Substitutions in a nanobody against chloroplastic 30S ribosomal protein 3

The target is the chloroplastic 30S ribosomal protein 3 of Phaeocystis.

Target sequence: MAPRFKLNILWLENELGIAIDQIQAGEQIPLTDYFFWPKSDTWDQIRQELETKPWILTKEKAQLLNATATIMNEWQNSMNKTAK

Starting nanobody (numbered sequentially, not by an antibody scheme): QVQLQESGGGLVQAGGSLTLSCAVSGLTSRAPAMGWFRQAPGKEREFVAAIGAGDPDTYYTDSVKGRFTISRDNAKNTVFLQMNSLKPEDTAVYYCAADKGIFIDAATDESLYKYWGQGTQVTVSS

A model of the two together, with the target as the first chain:
């Protein structure tokens, strides 16, 4: 089964960048711009982007938002461990 | 400069167990998508297992479900494949694969993974 979407991750020292690509016929096509945490509420920005795209299934939107939350939590935890 | 190195392969009798590991070096951060593929002599490389950051975050090909378990240690940037109840048809070179993105569904197509190890031989004798 081939995924239709991918989260692109910019794991940086002071911020986390997240964008979504659409996968069509093996090509990765930008679906959204990058959003940066903690400068902005990245989870909510992605939620708003997905709400305007009715061709994305409700299950797929939920999976994308859950993955976003998970990677945001992992990034924040890594920052706490490195004391930066 | 990203390098993946598999280890833990070898010869084992049918019904036995092996644990494969794959260490990623040359990344300053983590590799969110990681998976295992295998190639038997004279056959195409096939998907075995994958782990990501989704829910569910683990995926398996049907022939290994219930026998193999994929896991990872993010602190060491290492993925593992616990292989139990091994069968002669599990004989193959096992490859570790990684990508810096997160796939929402099972990433079973090898073309989705950018980084690859050199492989480790697993041989299951009857």
């Amino acid at each position: 089964m081939a995924p239709r979407f991918k989260l692109n991750i910019l794991w940086l020292e002071n911020e986390l960048g997240i964008a979504i690509d659409q996968i069509q016929a093996g090509e990765q096509i930008p679906l959204t711009d990058y959003f940066f945490w903690p400068k902005s509420d990245t989870w909510d920005q992605i939620r708003q982007e997905l709400e305007t795209k009715p061709w994305i299934l409700t299950k797929e939107k939920a999976q994308l938002l859950n993955a976003t939350a998970t990677i945001m939590n992992e990034w924040q935890n890594s920052m706490n461990k490195t004391a930066k | 400069q990203v390098q993946l190195q598999e280890s833990g392969g070898g010869l084992v009798q049918a019904g036995g167990s092996l644990t494969l590991s794959c260490a990623v070096s040359g990344l300053t951060s983590r590799a969110p998508a990681m998976g295992w593929f295998r190639q038997a002599p004279g056959k195409e490389r096939e998907f075995v297992a994958a782990i990501g950051a989704g829910d569910p975050d683990t995926y398996y090909t049907d022939s290994v479900k219930g026998r193999f378990t994929i896991s990872r240690d993010n602190a060491k940037n290492t993925v593992f494949l616990q292989m139990n109840s091994l069968k002669p048809e599990d004989t193959a070179v096992y490859y570790c694969a990684a990508d810096k993105g997160i796939f929402i569904d099972a990433a079973t197509d090898e073309s989705l993974y950018k980084y690859w190890g050199q492989g480790t031989q697993v041989t299951v004798s009857s």

All structures and outcomes here are computed predictions, unconfirmed by experiment.

1. Q: What does K100->W + I102->D + I104->F, all in the binder's CDR3, do to the starting design? A: Predicted affinity decreases. Originally, I102 and I104 form backbone hydrogen bonds with target strand residues L7 and F5. I102 also rests against target I9 and I71, and I104 against F5, L7, Q63 and L64, while K100 only grazes I9. The mutant cannot be placed reliably. A carboxylate among nonpolar side chains is a plausible cost, but the substitutions are not separated.

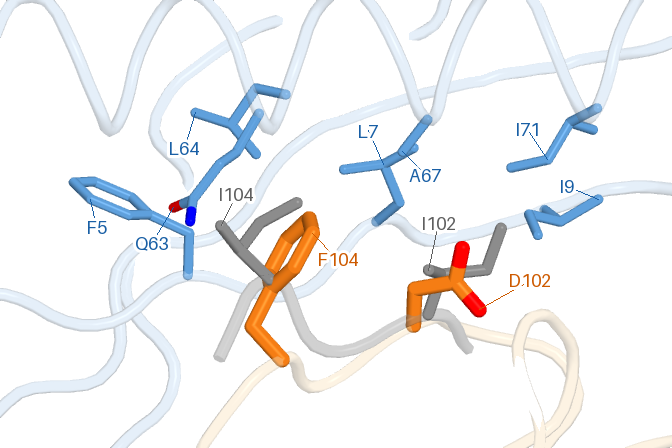
Binder I104->F and I102->D near target F5, L7, I9, L64 and I71, with old side chains gray, new ones orange and target residues blue. Throughout, dashed lines are the polar contacts of just the one model drawn; only those that persist from model to model count as bonds in the text.

2. Q: How does K100->T + I102->V + D109->Y in CDR3 compare with the start? A: It ranks higher and becomes the current lead. D109 had no lasting contact, whereas Y109 lies against target loop residues A2, A25 and G26. V102 keeps the backbone bond to target L7 and the contact with I71 but loses I9, which T100 brushes as the lysine did. Binder S111 gains a hydrogen bond to the target's G26 backbone, L112 reaches G26 and Q28, and I104 loses its packing against F5. The tyrosine's broad ring may explain the gain, though it is not tested alone.

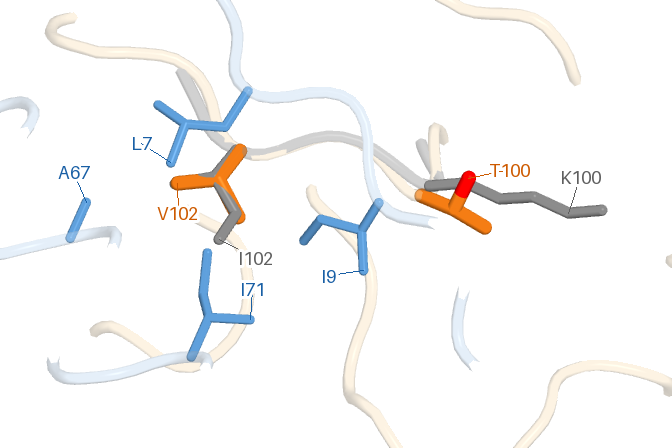
Binder I102->V and K100->T with target L7, I9, A67 and I71.

3. Q: What follows from S29->T + G101->K + L112->I, spanning CDR1 and CDR3? A: Predicted affinity decreases sharply. In the current lead, S29 lightly touches target W11, G101 skims K6 and L7, and L112 nestles among P3, I23, G26 and Q28. No dependable binding mode emerges for the mutant. Lysine may crowd the target strand, or isoleucine's branching may fit the leucine's site poorly.

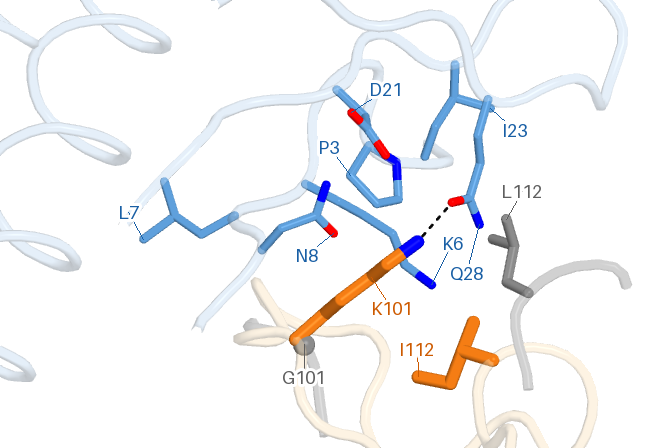
Binder L112->I and G101->K with target P3, K6, L7, I23 and Q28.

4. Q: What does L112->A in CDR3 do alone? A: It is predicted to destabilize the complex greatly, leaving the binder's position uncertain. A methyl group is probably too short to span target P3, I23, G26 and Q28 as leucine does. This single substitution suggests that L112 is an anchor.

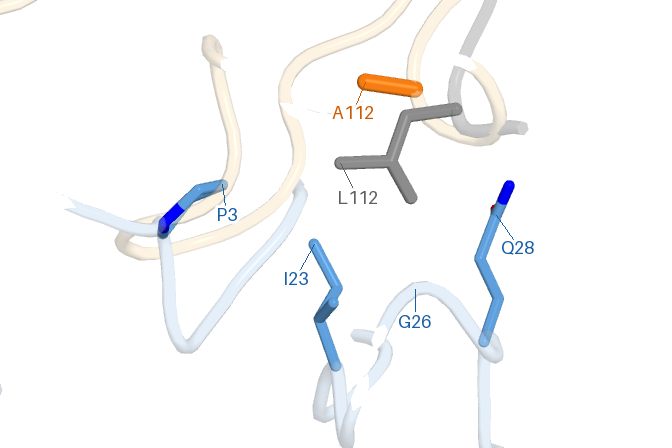
Binder L112->A, overlaid on the current lead's pose, with target P3, I23, G26 and Q28.

5. Q: How does V102->T + D105->E + L112->F in CDR3 fare? A: It ranks far lower. The current lead sets V102 against target I71 and D105 against P3, but the mutant's contacts cannot be trusted. Threonine brings a hydroxyl to a nonpolar contact, glutamate lengthens the acid, and phenylalanine enlarges the apparent anchor. Any of these could contribute.

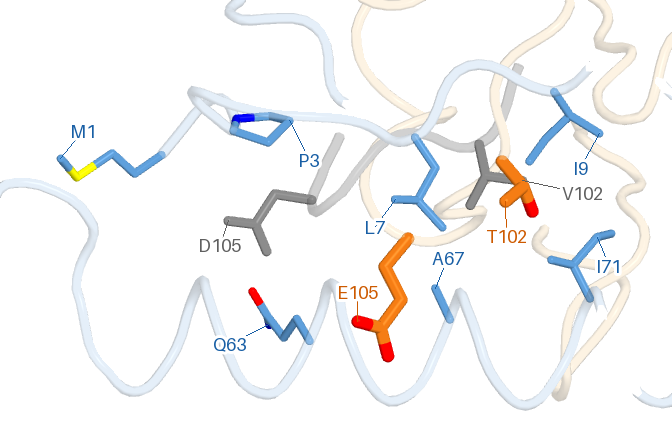
Binder V102->T and D105->E with target P3, L7, I9 and I71.

6. Q: What is the effect of F103->N + A107->Y + Y109->M in CDR3? A: It is expected to reduce affinity greatly. In the current lead, F103 covers target P3, K6 and I23, Y109 meets A2, A25 and G26, and A107 just reaches P3. The mutant has no reliable placement. Losing both rings may remove useful packing, and there may be little room for tyrosine at 107.

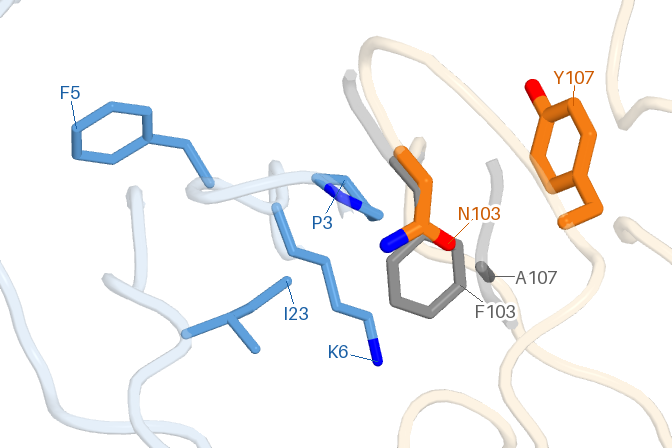
Binder F103->N and A107->Y with target P3, F5, K6 and I23.

7. Q: What happens with R30->F + D105->W + L112->Y, in CDR1 and CDR3? A: The set is predicted to be strongly deleterious. Binder R30 leans on target W11 and forms a salt bridge with helix residue E74, which phenylalanine cannot do. Large rings also replace D105 and L112, both beside target P3. Without a credible mutant structure, lost charge pairing and crowding remain possibilities only.

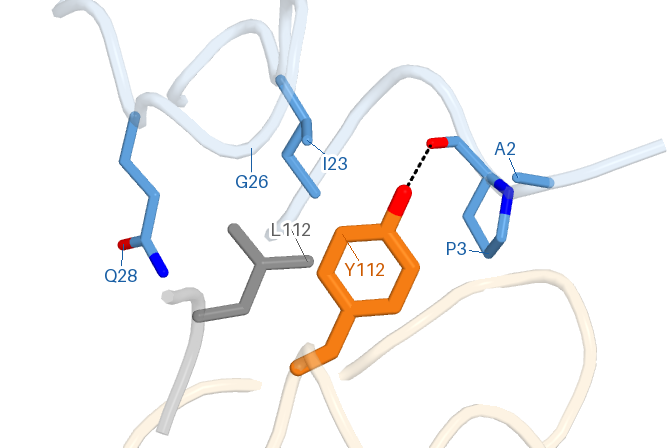
Binder L112->Y with target A2, P3, I23, G26 and Q28.

8. Q: Where does D99->E + V102->A + A107->V in CDR3 rank? A: Far lower, and its docking is uncertain. Binder D99 forms a salt bridge with target K6, and glutamate keeps the charge but may misplace it. Alanine at 102 offers less surface to target I71, while valine at 107 adds bulk near P3. Chemically modest substitutions can evidently be costly as a set.

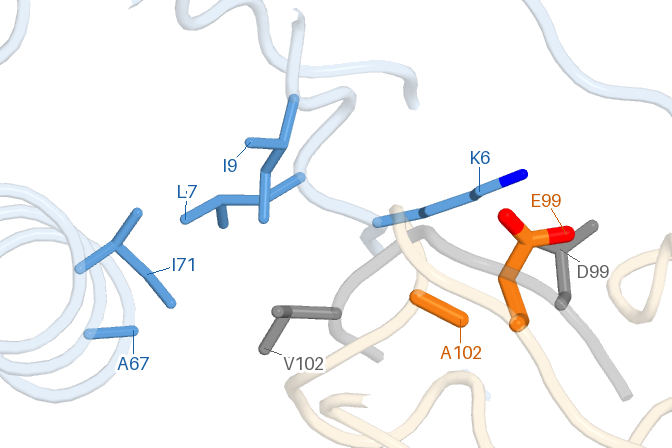
Binder V102->A and D99->E with target K6, L7, I9 and I71.

9. Q: What does I104->E in CDR3 do alone? A: Predicted affinity decreases. I104 bonds to the backbone of target F5 and fits against L7, Q63 and L64, whereas E104 holds no consistent contact. The binder shifts: V102 loses its backbone bond to target L7, F103 leaves P3 and K6, and Y109 picks up M1 and P3. This largely nonpolar site probably disfavors a charge, which would explain why the neighboring backbone pairing also comes undone.

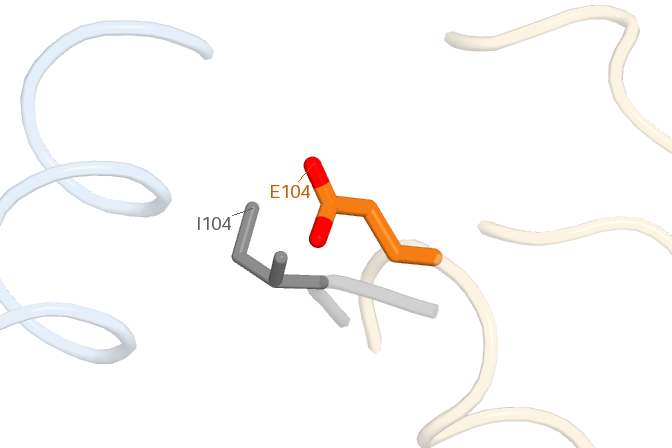
Binder I104->E, with the current lead overlaid on the mutant's pose.

10. Q: What comes of R30->F + D99->M + L112->N, in CDR1 and CDR3? A: It is predicted to destabilize the complex severely, and no clear binding mode is found. The binder gives up the charges that paired with target E74 and K6, and a polar amide replaces the leucine beside target I23. Each is a plausible cost, but their shares are unknown.

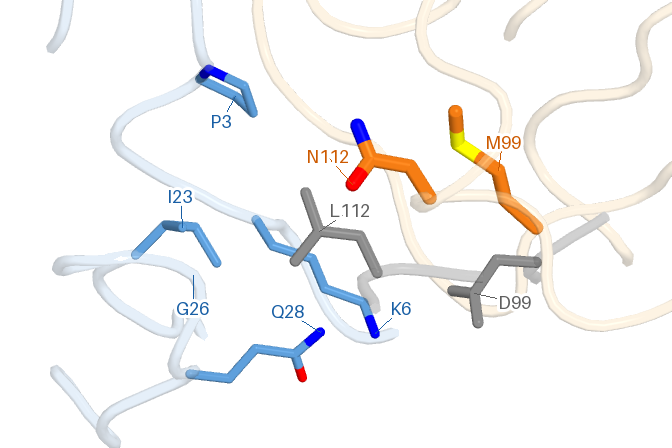
Binder L112->N and D99->M with target P3, K6, I23, G26 and Q28.

11. Q: How does R30->K + G101->N + S111->W, in CDR1 and CDR3, compare? A: It ranks far lower, with no trustworthy geometry. Lysine could in principle still pair with target E74. However, tryptophan replaces a small serine that hydrogen-bonds to the target's G26 backbone, and asparagine adds a side chain next to target K6 and L7. Crowding at either place may be responsible.

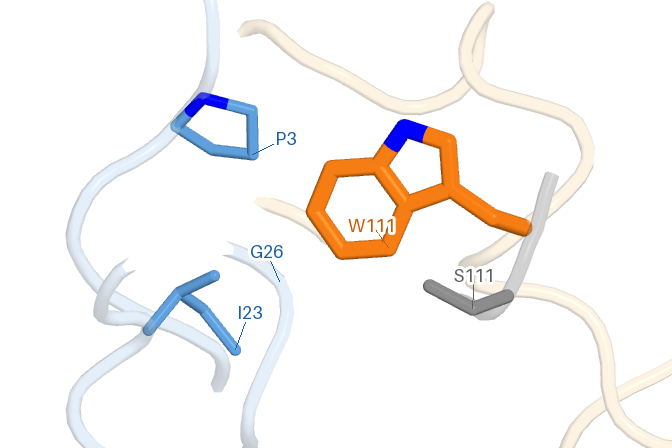
Binder S111->W with target P3, I23 and G26.

12. Q: What about R30->D + T108->I + L112->Y, in CDR1 and CDR3? A: Predicted affinity decreases steeply. Aspartate at 30 would put a like charge near target E74, and tyrosine may be too large for the leucine's place by target I23 and Q28. Binder T108 had only glancing contact with target M1, A2 and P3. These readings rest on the old contacts, since the new arrangement is unresolved.

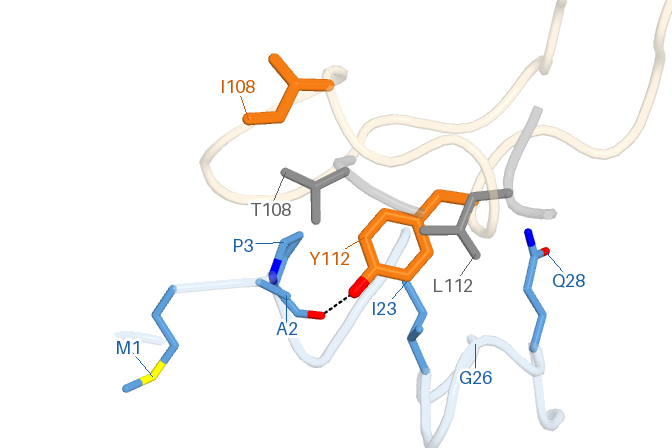
Binder L112->Y and T108->I with target M1, A2, P3, I23, G26 and Q28.

13. Q: What does I104->V in CDR3 change? A: It is predicted to be neutral, and the current lead keeps I104. Valine preserves the backbone bond to target F5 and the contacts with Q63 and L64, while trading packing against L7 for F5. Elsewhere, binder Y109 exchanges target A2 for I23, the L112 backbone bonds to K6, and F103 loses P3 and I23. The site appears to accept a smaller aliphatic side chain more readily than an acid.

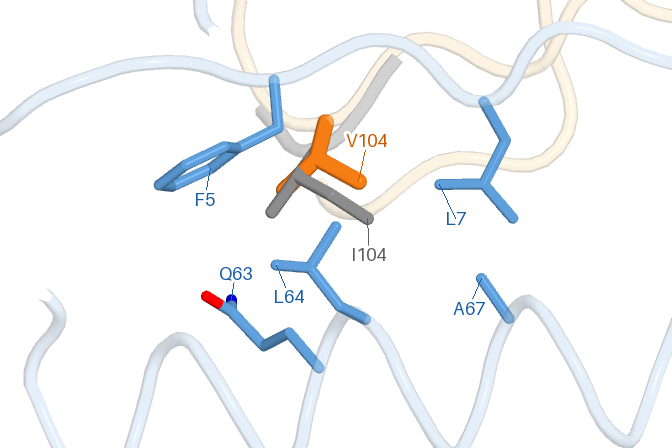
Binder I104->V with target F5, L7, Q63 and L64.

14. Q: How does G101->D + Y109->N + S111->L in CDR3 perform? A: It is expected to reduce affinity substantially, and the binder cannot be positioned with confidence. Asparagine lacks the ring that lay on target A2, A25 and G26, and leucine lacks serine's hydroxyl for bonding to G26. Aspartate also adds bulk beside target K6 and L7. No single cause can be assigned.

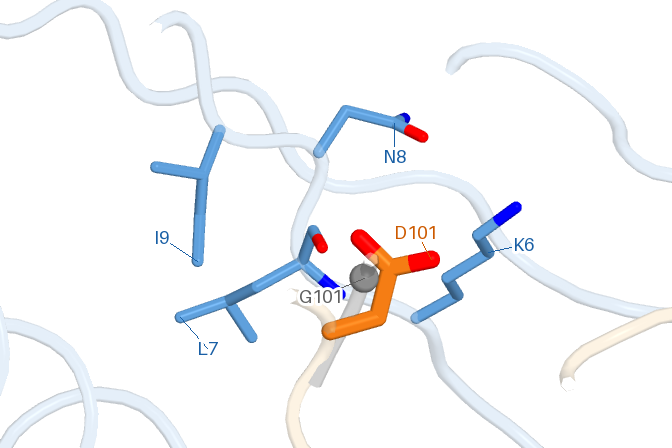
Binder G101->D with target K6, L7, N8 and I9.

15. Q: What does D105->N in CDR3 do alone? A: Predicted affinity increases greatly, and this mutant becomes the current lead. D105 simply rested on target P3. N105 hydrogen-bonds to the P3 backbone, lies against target R4 and bonds to it through its own backbone. Binder Y109 gains packing and a hydrogen bond with R4 too. I104 regains packing on target F5 but loses L64, and F103 loses P3 and I23. The likely reason for the gain is that an amide can donate a hydrogen bond to a backbone carbonyl, which a carboxylate cannot.

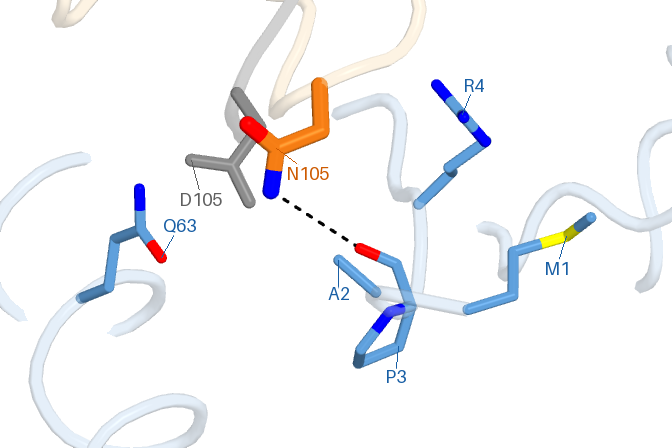
Binder D105->N with target M1, A2, P3, R4 and Q63.

16. Q: What is the effect of P32->K in CDR1? A: Predicted affinity is about unchanged, so P32 stays. Proline had no persistent contact, and lysine forms a salt bridge with target E74. However, binder R30 loses both E74 and target W11, so the new bridge seems merely to replace the old one.

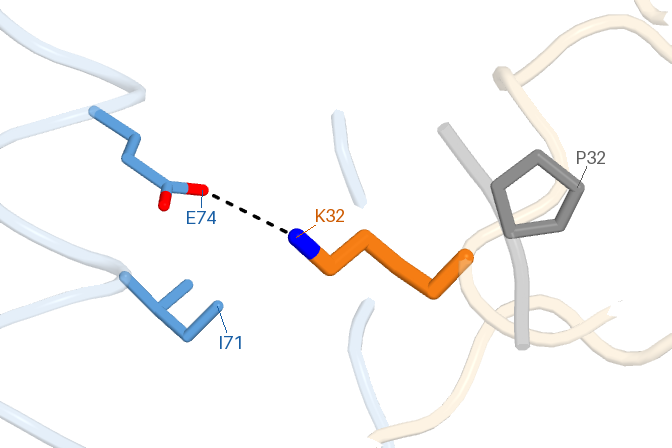
Binder P32->K with target I71 and E74.

17. Q: How does G101->F in CDR3 fare? A: It is predicted to be strongly deleterious. Glycine lightly touches target K6, L7 and I9, and the mutant yields no convincing complex. Lysine, asparagine and aspartate here also appeared in mutants that ranked far lower. The position may lack room for a side chain, or need a backbone shape that glycine adopts easily.

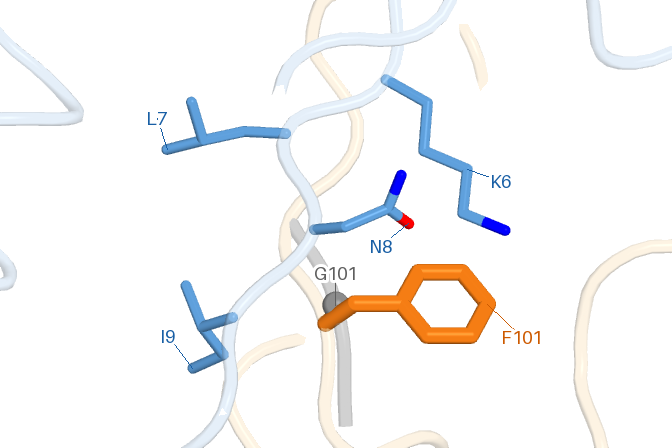
Binder G101->F with target K6, L7, N8 and I9.

The best design overall is mutant 15, which carries K100->T + I102->V + D105->N + D109->Y. It ranks far higher than the start, and its interface is predicted with confidence.

Final sequence: QVQLQESGGGLVQAGGSLTLSCAVSGLTSRAPAMGWFRQAPGKEREFVAAIGAGDPDTYYTDSVKGRFTISRDNAKNTVFLQMNSLKPEDTAVYYCAADTGVFINAATYESLYKYWGQGTQVTVSS

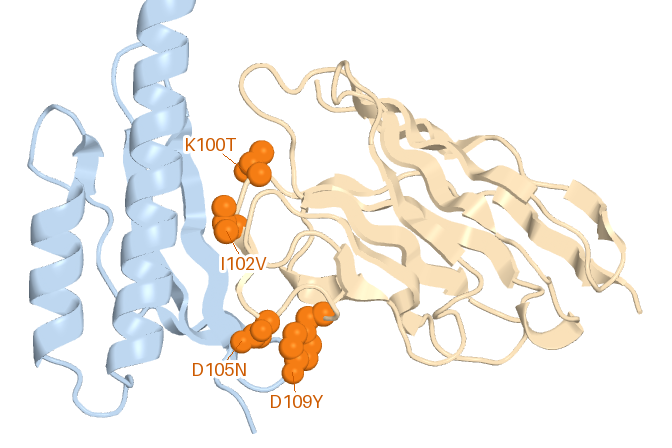
The final complex, with the target pale blue, the binder pale orange and side chains that differ from the start as orange spheres.

The predictions favor a CDR3 that pairs its backbone with target F5 and L7, using aliphatic residues: valine at binder position 102, where isoleucine makes the same backbone bond, and isoleucine or valine at 104. Single substitutions support glycine at 101, leucine at 112 against target I23 and Q28, and asparagine at 105 against target P3 and R4. Less direct evidence, from combined substitutions, favors the binder's aromatic F103 and Y109, a small hydrogen-bonding S111, and the salt bridges from R30 and D99 to target E74 and K6.

On the binder, the predictions argue against an acid at 104, bulk at 101 and shortening L112, and every mutant that replaces this leucine ranks far lower. A further positive charge near target E74 brings no expected gain when it displaces the existing partner.